Mutating a nanobody against a UspA domain protein

The target was a UspA domain protein, with this sequence: MGRIVVGVDGSDQSIKALRWAVRQAELTGDTVEAVNSWEYPATSWASMMPGLPEDFDPQAVATVALNEALEEALGAEGAARVEKVVVIGNAALTLVERSKGAELLVVGARGYSGFKATLLGSVSLHVTQHATCPVTVVHE

The starting binder was this nanobody (VHH): QLQLVESGGGLVQAGGSLRLSCTASGSRLTMGWFRQGPGKEREFVAVISGKAGFTYYVDSVKGRFTISRDNAKNTLYLQMNSLKSEDTAVYYCAAFRVGYSFSAYWGKGTRVTVSS

The predicted pose of the binder on its target:
Amino acid sequence: MGRIVVGVDGSDQSIKALRWAVRQAELTGDTVEAVNSWEYPATSWASMMPGLPEDFDPQAVATVALNEALEEALGAEGAARVEKVVVIGNAALTLVERSKGAELLVVGARGYSGFKATLLGSVSLHVTQHATCPVTVVHE
Amino acid sequence: QLQLVESGGGLVQAGGSLRLSCTASGSRLTMGWFRQGPGKEREFVAVISGKAGFTYYVDSVKGRFTISRDNAKNTLYLQMNSLKSEDTAVYYCAAFRVGYSFSAYWGKGTRVTVSS
């Protein structure tokens, strides 16, 4: 029926967000789309990974990482029922774009940058300001 | 601190087999193998997820190479069978963190030479 989008970066908070999103979808009859959007670090990744071939595809690495997060959150059967999306791009912008036409966007409050003094990470802050559907922020 | 140490390289005749190992202190990250042949750029070989064992291989090694891990020993393996001269390369162990930023950690490499 409707579509729930959940941002997944593999952090503990994104695992909790994923579980929450699936529980919500079960109650509403909606589908779940798990999205990992990643980009190369701000510094040149070639200097951090010297000699990498032009045809290296980090998509494969990101795909196995997303499958790992889904299985950890939901088990094998639960993970198989979730649509998986791995894209190259800024995570905040990608999630806002994918929220168009969605019933709900779900994100963890923080990601891997995990300093407890920070209430919201940059992705969750941006999507709550700009998403075109309701946003749920899942805290610890 | 994450440290990656490869071993198991050596000289082997075409058609033979080798098993590479990589010890990774305290890592549950997605890990993989890359290689760099003489005069060539480093290329992707295989990757395995941290816990569930999801794998992906470059087409040129499918059916011949098997990636695996033993999380109890913090060890990544690459079983290489039916070796060909074009498999001659320095093989690198890698670990990846794929959040919203992509990060990679590399070992120093182990040399594999396949003689015809």

Numbering is sequential along each chain and follows no antibody scheme. Every structure and binding effect described here was predicted by computation, not measured.

The site ran along a target helix, from a hydrophobic stretch around V61, V64 and A65 to the acidic E68 and E71. Beside it lay the strand carrying W38 and E39, a patch formed by V8, D9, A91 and V123, and a loop bearing M49, L52, P53 and F56. The nanobody's CDR2 met the acidic end, with S49 and the backbone of residues 50 to 52 hydrogen-bonding to target E68. In CDR3, Y100 rested on the patch and F102 on target W38, and both paired their backbones with target E39. This design was the first parent, and a mutant replaced the parent only by coming out ahead.

F96M with F102V was predicted to be neutral. Methionine kept the ring's contact with target V61. Valine at 102 still met target W38 but gave up F56, P58, V61 and the backbone bond to E39. The contacts did not explain why those losses went unpunished, and neither mutation was kept.

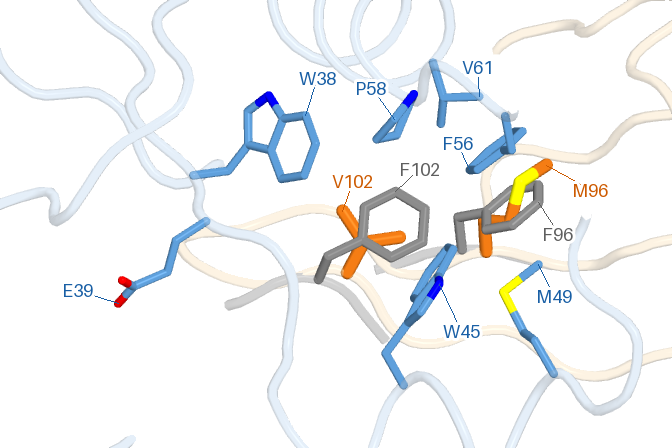
Binder F102V and F96M near target W38, E39, F56, P58 and V61, with old side chains gray, new ones orange and target residues blue. In every panel, a dashed line is a polar contact in that particular model; the description keeps to bonds found in a majority of the models.

F54H with Y100N came out behind in the prediction. F54 had lain across target N67, E68 and E71, and Y100 had covered the patch around target V8, but the mutant could not be placed reliably. Both replacements were smaller and more polar, so lost hydrophobic burial at either position was a plausible cause.

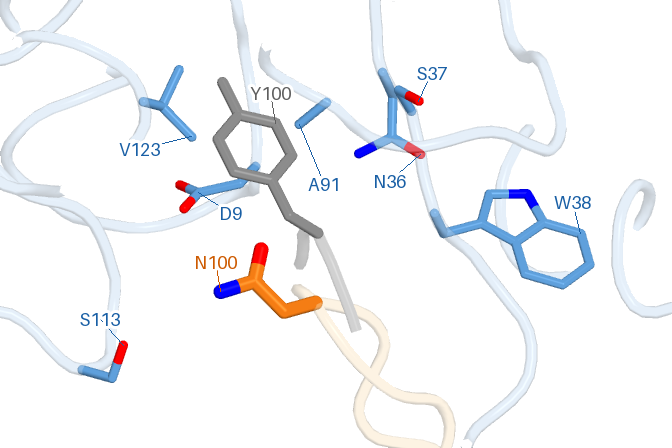
Binder Y100N among target D9, S37, W38, A91 and V123.

The pair A52K and R97Y came out level in the prediction. Lysine preserved the backbone bond to target E68 and lay against E68 and E72, whereas alanine had touched E71. Tyrosine turned a glancing contact with target Y112 into proper packing, and binder F34 picked up target P53. A positive charge beside glutamates looked chemically suitable, but the pair brought no net gain and was dropped.

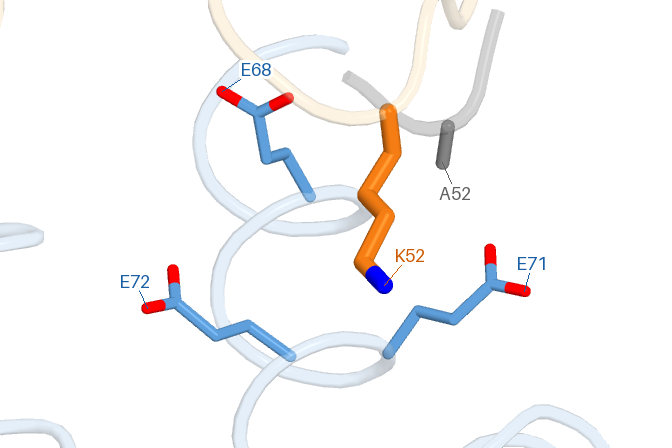
Binder A52K beside target E68, E71 and E72.

On its own, T30D was predicted to be deleterious. Threonine had only grazed target V61, V64 and A65, and with aspartate no dependable binding mode emerged. A carboxylate would probably be costly to strip of water against that nonpolar face, and nearby target E68 may have repelled it.

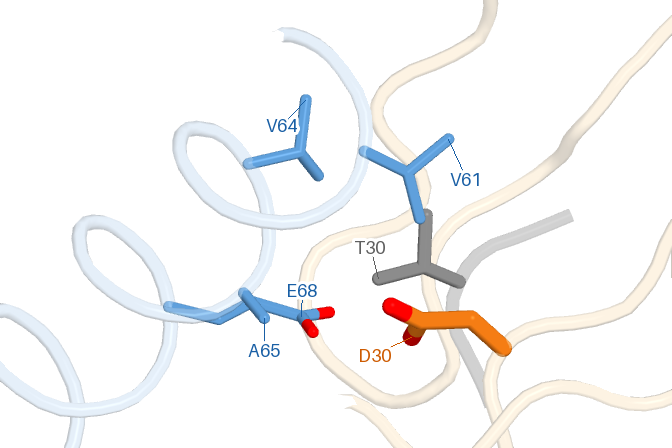
Binder T30D facing target V61, V64, A65 and E68.

Combining T30S with F102Y put the mutant behind in the prediction. Its position on the target became uncertain. Serine removed a methyl group near the helix, while tyrosine added a hydroxyl to a ring that had sat among target W38, F56, P58 and V61. Either could have spoiled a nonpolar contact.

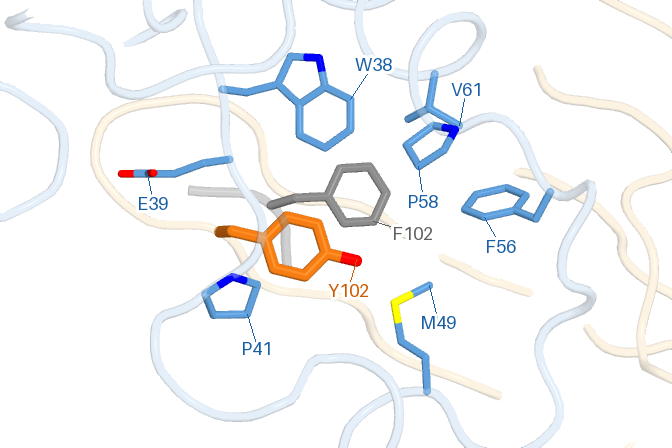
Binder F102Y, with the mutant laid onto the parent's pose, near target W38, F56, P58 and V61.

The single mutation A52N was predicted to be deleterious. Alanine had touched target E71 and bonded to E68 through its backbone, whereas the asparagine mutant had no convincing placement. Size alone was an unlikely reason, since lysine had been tolerated here alongside R97Y, and the contacts left the result unexplained.

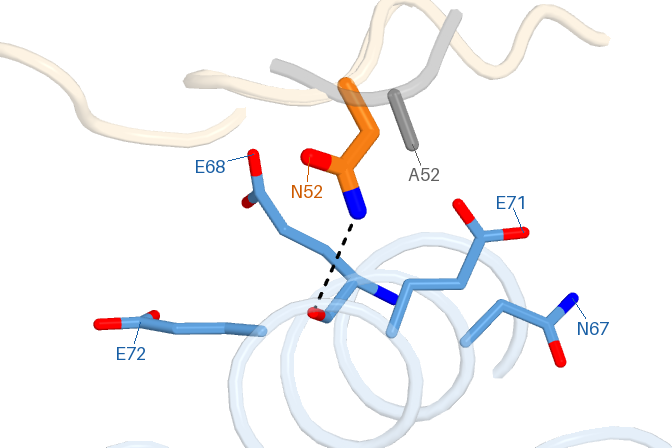
Binder A52N beside target N67, E68, E71 and E72.

For F96L with V98I, the predicted effect was neutral. Leucine nearly let go of target V61, while isoleucine reached it and retained A62 and A65, so one may have compensated for the other. Elsewhere binder F34 gained target P53, binder V47 lost target V64, and binder G50 lost its bond to target E68. The parent stayed.

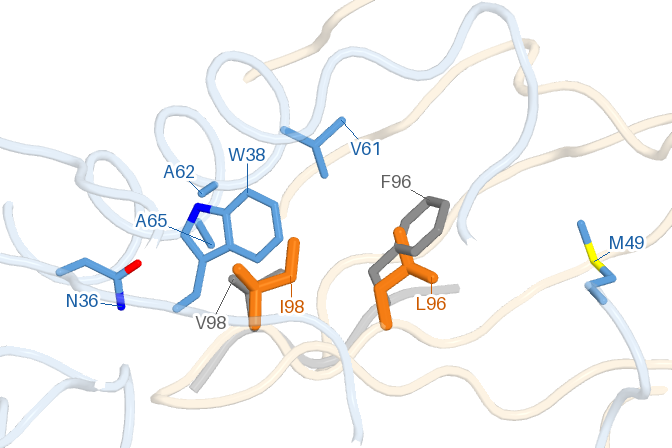
Binder V98I and F96L near target W38, V61, A62 and A65.

V47A came out neither ahead nor behind in the prediction. Valine had rested on target V61 and V64, while alanine merely brushed F56. Binder R28 formed salt bridges with target D12 and E72, and binder F44 met target P53, but binder F34, S49 and F54 each lost some packing. These changes seemed to cancel, and valine was retained.

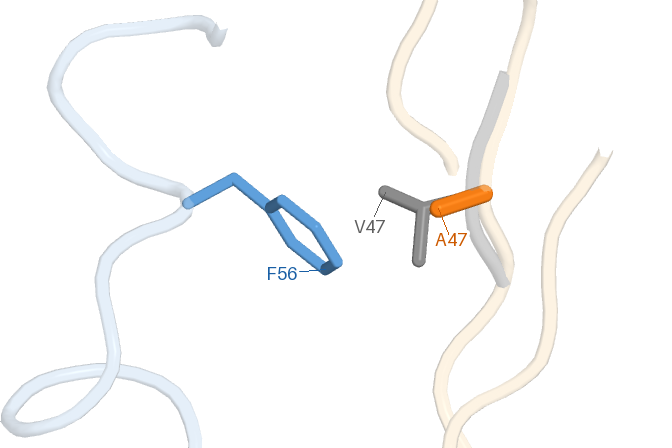
Binder V47A near target F56, with the parent laid onto the mutant's pose.

Together, F54N and Y100H were predicted to be deleterious. No trustworthy complex replaced the parent's packing on the helix and the patch. Histidine kept a ring at 100, but a small polar one, and asparagine removed the ring at 54. Their effects could not be separated.

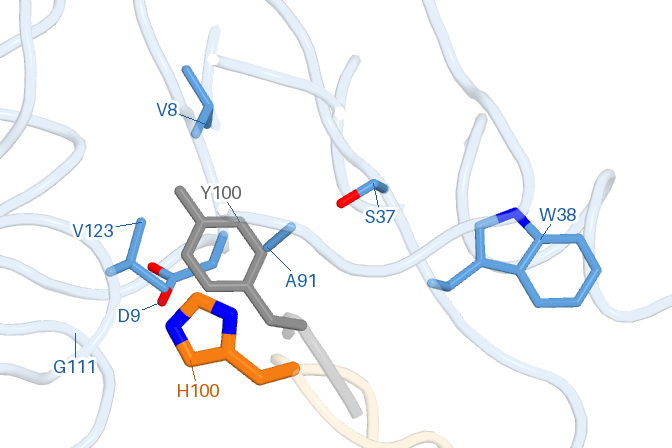
Binder Y100H among target V8, D9, W38, A91 and V123.

Y100E alone came out behind in the prediction. With the ring gone from target V8, D9, A91 and V123, the nanobody found no well-defined position. This isolated residue 100 as sensitive, presumably because glutamate offered little to a largely hydrophobic patch and brought a like charge close to target D9.

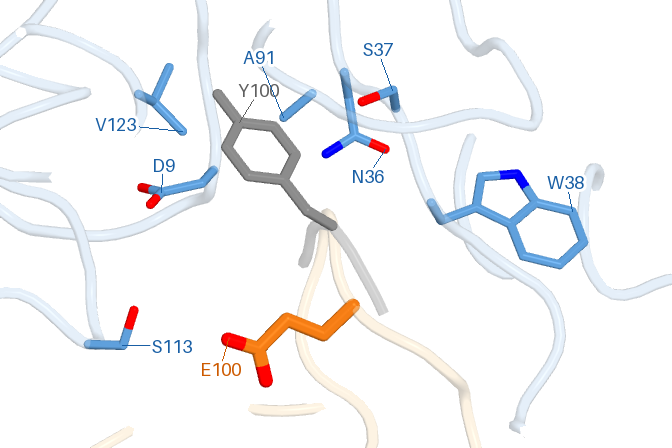
Binder Y100E among target D9, S37, W38, A91 and V123.

A mutant carrying K51T and F102R was predicted to be deleterious. Its binding geometry was unresolved. K51 had bonded to target E68 through its backbone, which threonine could in principle also do, while arginine put a charge where F102 had lain against target W38, F56, P58 and V61. That made F102R the likelier cause, though it was not tested alone.

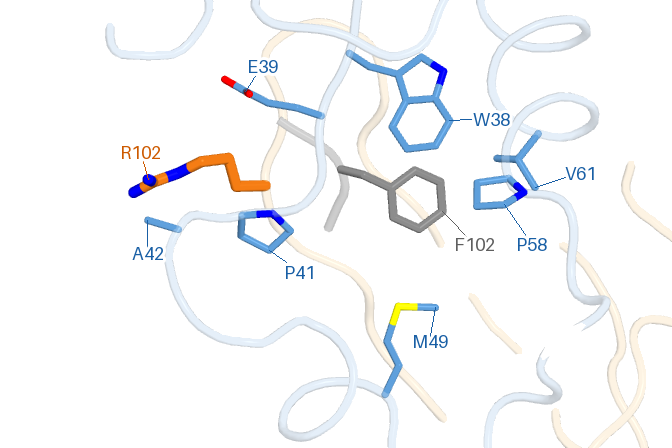
Binder F102R, with the mutant laid onto the parent's pose, near target W38, E39, P58 and V61.

Y100W with A104I came out ahead in the prediction. Tryptophan kept tyrosine's packing partners and extended to target G7 and L95, although the backbone bond to E39 was not seen in this model. Isoleucine settled against target W45 and M49, where alanine had hardly reached M49. Binder T30, F34 and Y56 gained target V61, M49 and F56 respectively, while binder V47, S49 and F54 shed some packing. Both larger side chains plausibly buried more nonpolar surface, and both passed into the new parent.

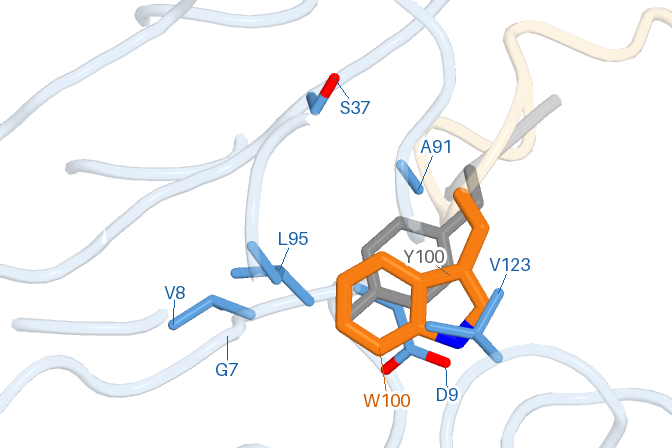
Binder Y100W among target G7, V8, D9, A91, L95 and V123.

Against that parent, T30A with W100F was predicted to be deleterious. Threonine had been touching target V61 and tryptophan had spanned the patch, but the mutant could not be located with any certainty. Both replacements were nonpolar, which suggested that size mattered at one or both positions.

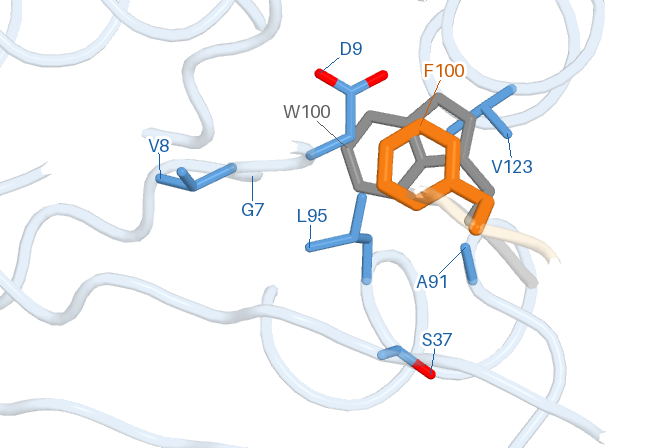
Binder W100F among target G7, V8, D9, A91, L95 and V123.

T30L by itself was predicted to be beneficial. Where threonine had met only target V61, leucine covered V61, V64 and A65. Binder V47, S49 and A52 gained packing along the same helix, while binder F34, F54 and Y56 lost some of theirs. A longer aliphatic side chain apparently suited this face, consistent with the setback from aspartate and with those of the pairs containing serine or alanine. L30 was carried forward.

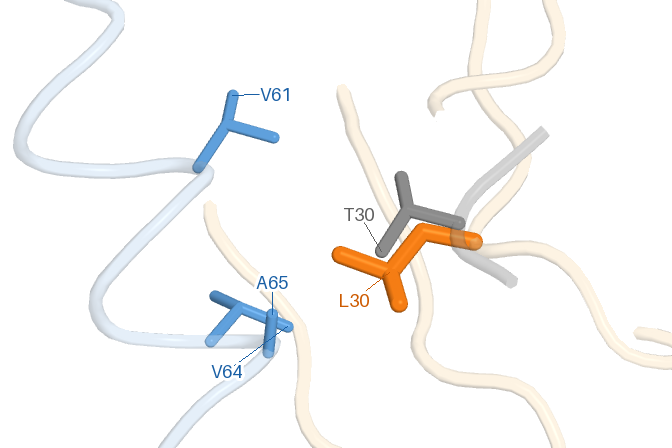
Binder T30L facing target V61, V64 and A65.

L30M with S49G came out behind in the prediction. Methionine held target V61 and V64 but missed A65, and glycine, lacking a hydroxyl, gave up the hydrogen bond to E68 and only skimmed the helix. Binder F44, V47 and Y56 found target P53, F56 and D55 respectively, while binder F34, V47 and A52 lost earlier contacts. Either mutation could have loosened the modelled hold on the helix.

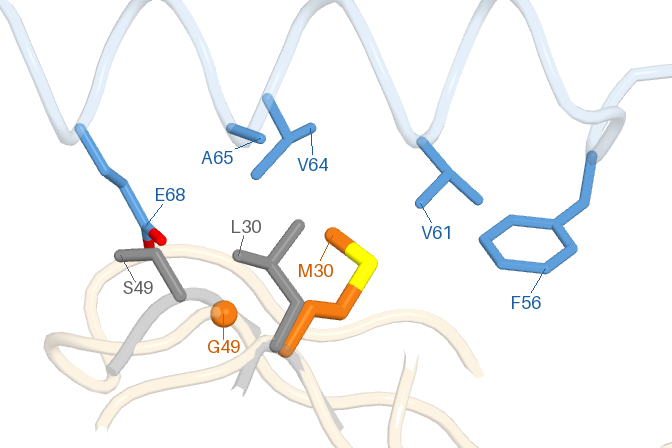
Binder L30M and S49G near target F56, V61, V64, A65 and E68.

The prediction for L29P with S49V was deleterious. Proline reached target A65, where leucine had made no consistent contact, and valine traded serine's bond to target E68 for packing on V61 and V64. The nanobody moved, rearranging its contacts with the target loop, and its L30 came off target V64 and A65. As with glycine, the missing hydroxyl may have mattered, but proline could also have altered the backbone beside L30.

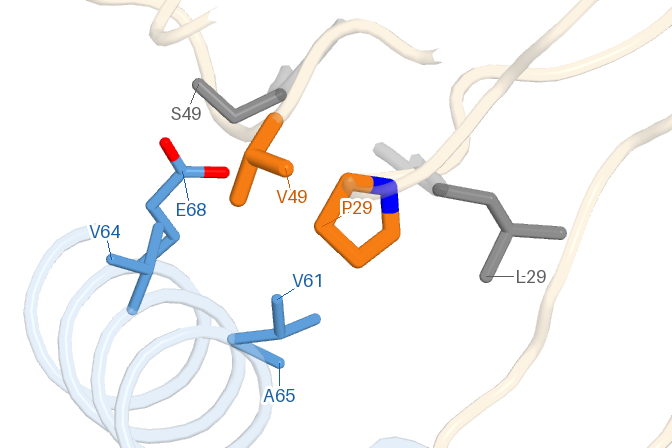
Binder S49V and L29P near target V61, V64, A65 and E68, with the parent laid onto the mutant's pose.

S103Y came out ahead in the prediction. Serine had scarcely reached target P41, whereas tyrosine lay against both P41 and M48. Binder R97 also gained target Y112, although binder K51 lost a salt bridge to target E72. Aromatic rings sit well against proline and methionine, which probably accounted for the gain. Y103 joined the parent.

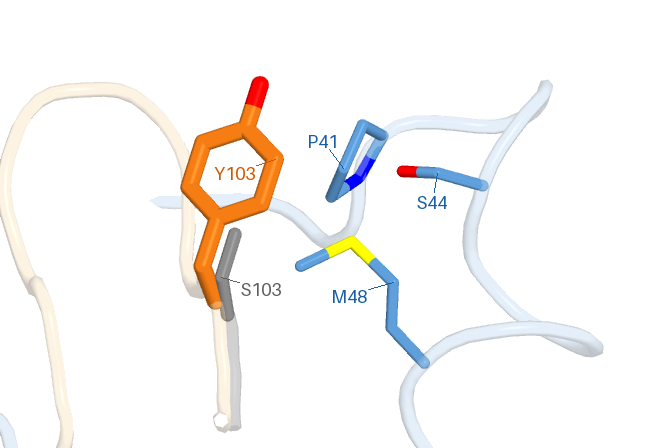
Binder S103Y beside target P41, S44 and M48.

G50H with F54I was predicted to be beneficial. Histidine maintained glycine's backbone bond to target E68. Isoleucine kept the ring's contacts with target N67, E68 and E71 and added V64, while binder I104 lost target F56. The branched side chain may have fitted the helix more closely, but neither mutation was tested alone. Both were kept.

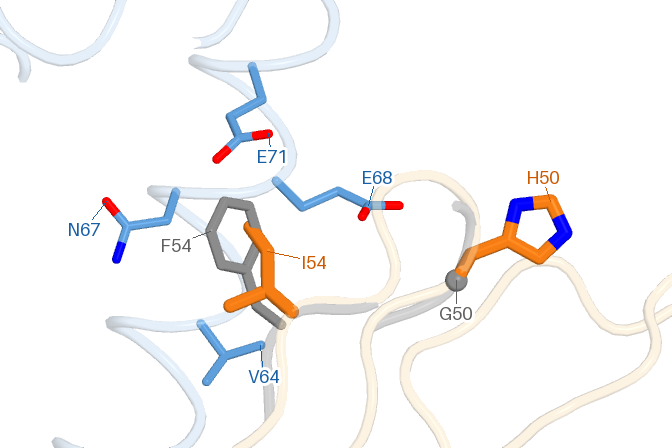
Binder F54I and G50H beside target V64, N67, E68 and E71.

That mutant was the best design overall, far ahead of the start in the prediction and with a confidently modelled interface. It carried T30L, G50H, F54I, Y100W, S103Y and A104I, giving this sequence: QLQLVESGGGLVQAGGSLRLSCTASGSRLLMGWFRQGPGKEREFVAVISHKAGITYYVDSVKGRFTISRDNAKNTLYLQMNSLKSEDTAVYYCAAFRVGWSFYIYWGKGTRVTVSS

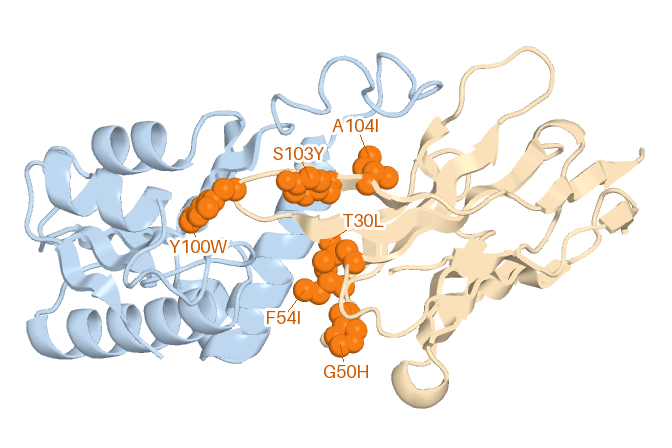
The whole final complex, with the target pale blue, the binder pale orange and the side chains that differ from the start as orange spheres.

The predictions favored a binder that covered the target's helix with aliphatic side chains while satisfying its E68. Leucine at binder position 30, on target V64 and A65, was supported by a single mutation. Isoleucine at 54 lay along the helix, though its gain was shared with H50. S49 and the backbone of binder residues 50 to 52 supplied the hydrogen bonds to target E68, and binder positions 47, 96 and 98 tolerated the nonpolar alternatives tried.

In CDR3, the predictions favored large hydrophobic side chains: tryptophan at 100 on the patch around target V8, L95 and V123, tyrosine at 103 on target P41, and isoleucine at 104, which arrived with W100 and ended up on target L52. Binder position 102 accepted phenylalanine or valine against target W38, and in the final model both W100 and F102 paired their backbones with target E39.

The clearest things to avoid were acidic residues at binder positions 30 and 100 and asparagine at 52, each predicted to be deleterious alone. With less certainty, since the evidence came from paired mutations, the predictions also disfavored shrinking 30 or 100, placing polar or charged groups at 54 or 102, and removing the serine hydroxyl at 49.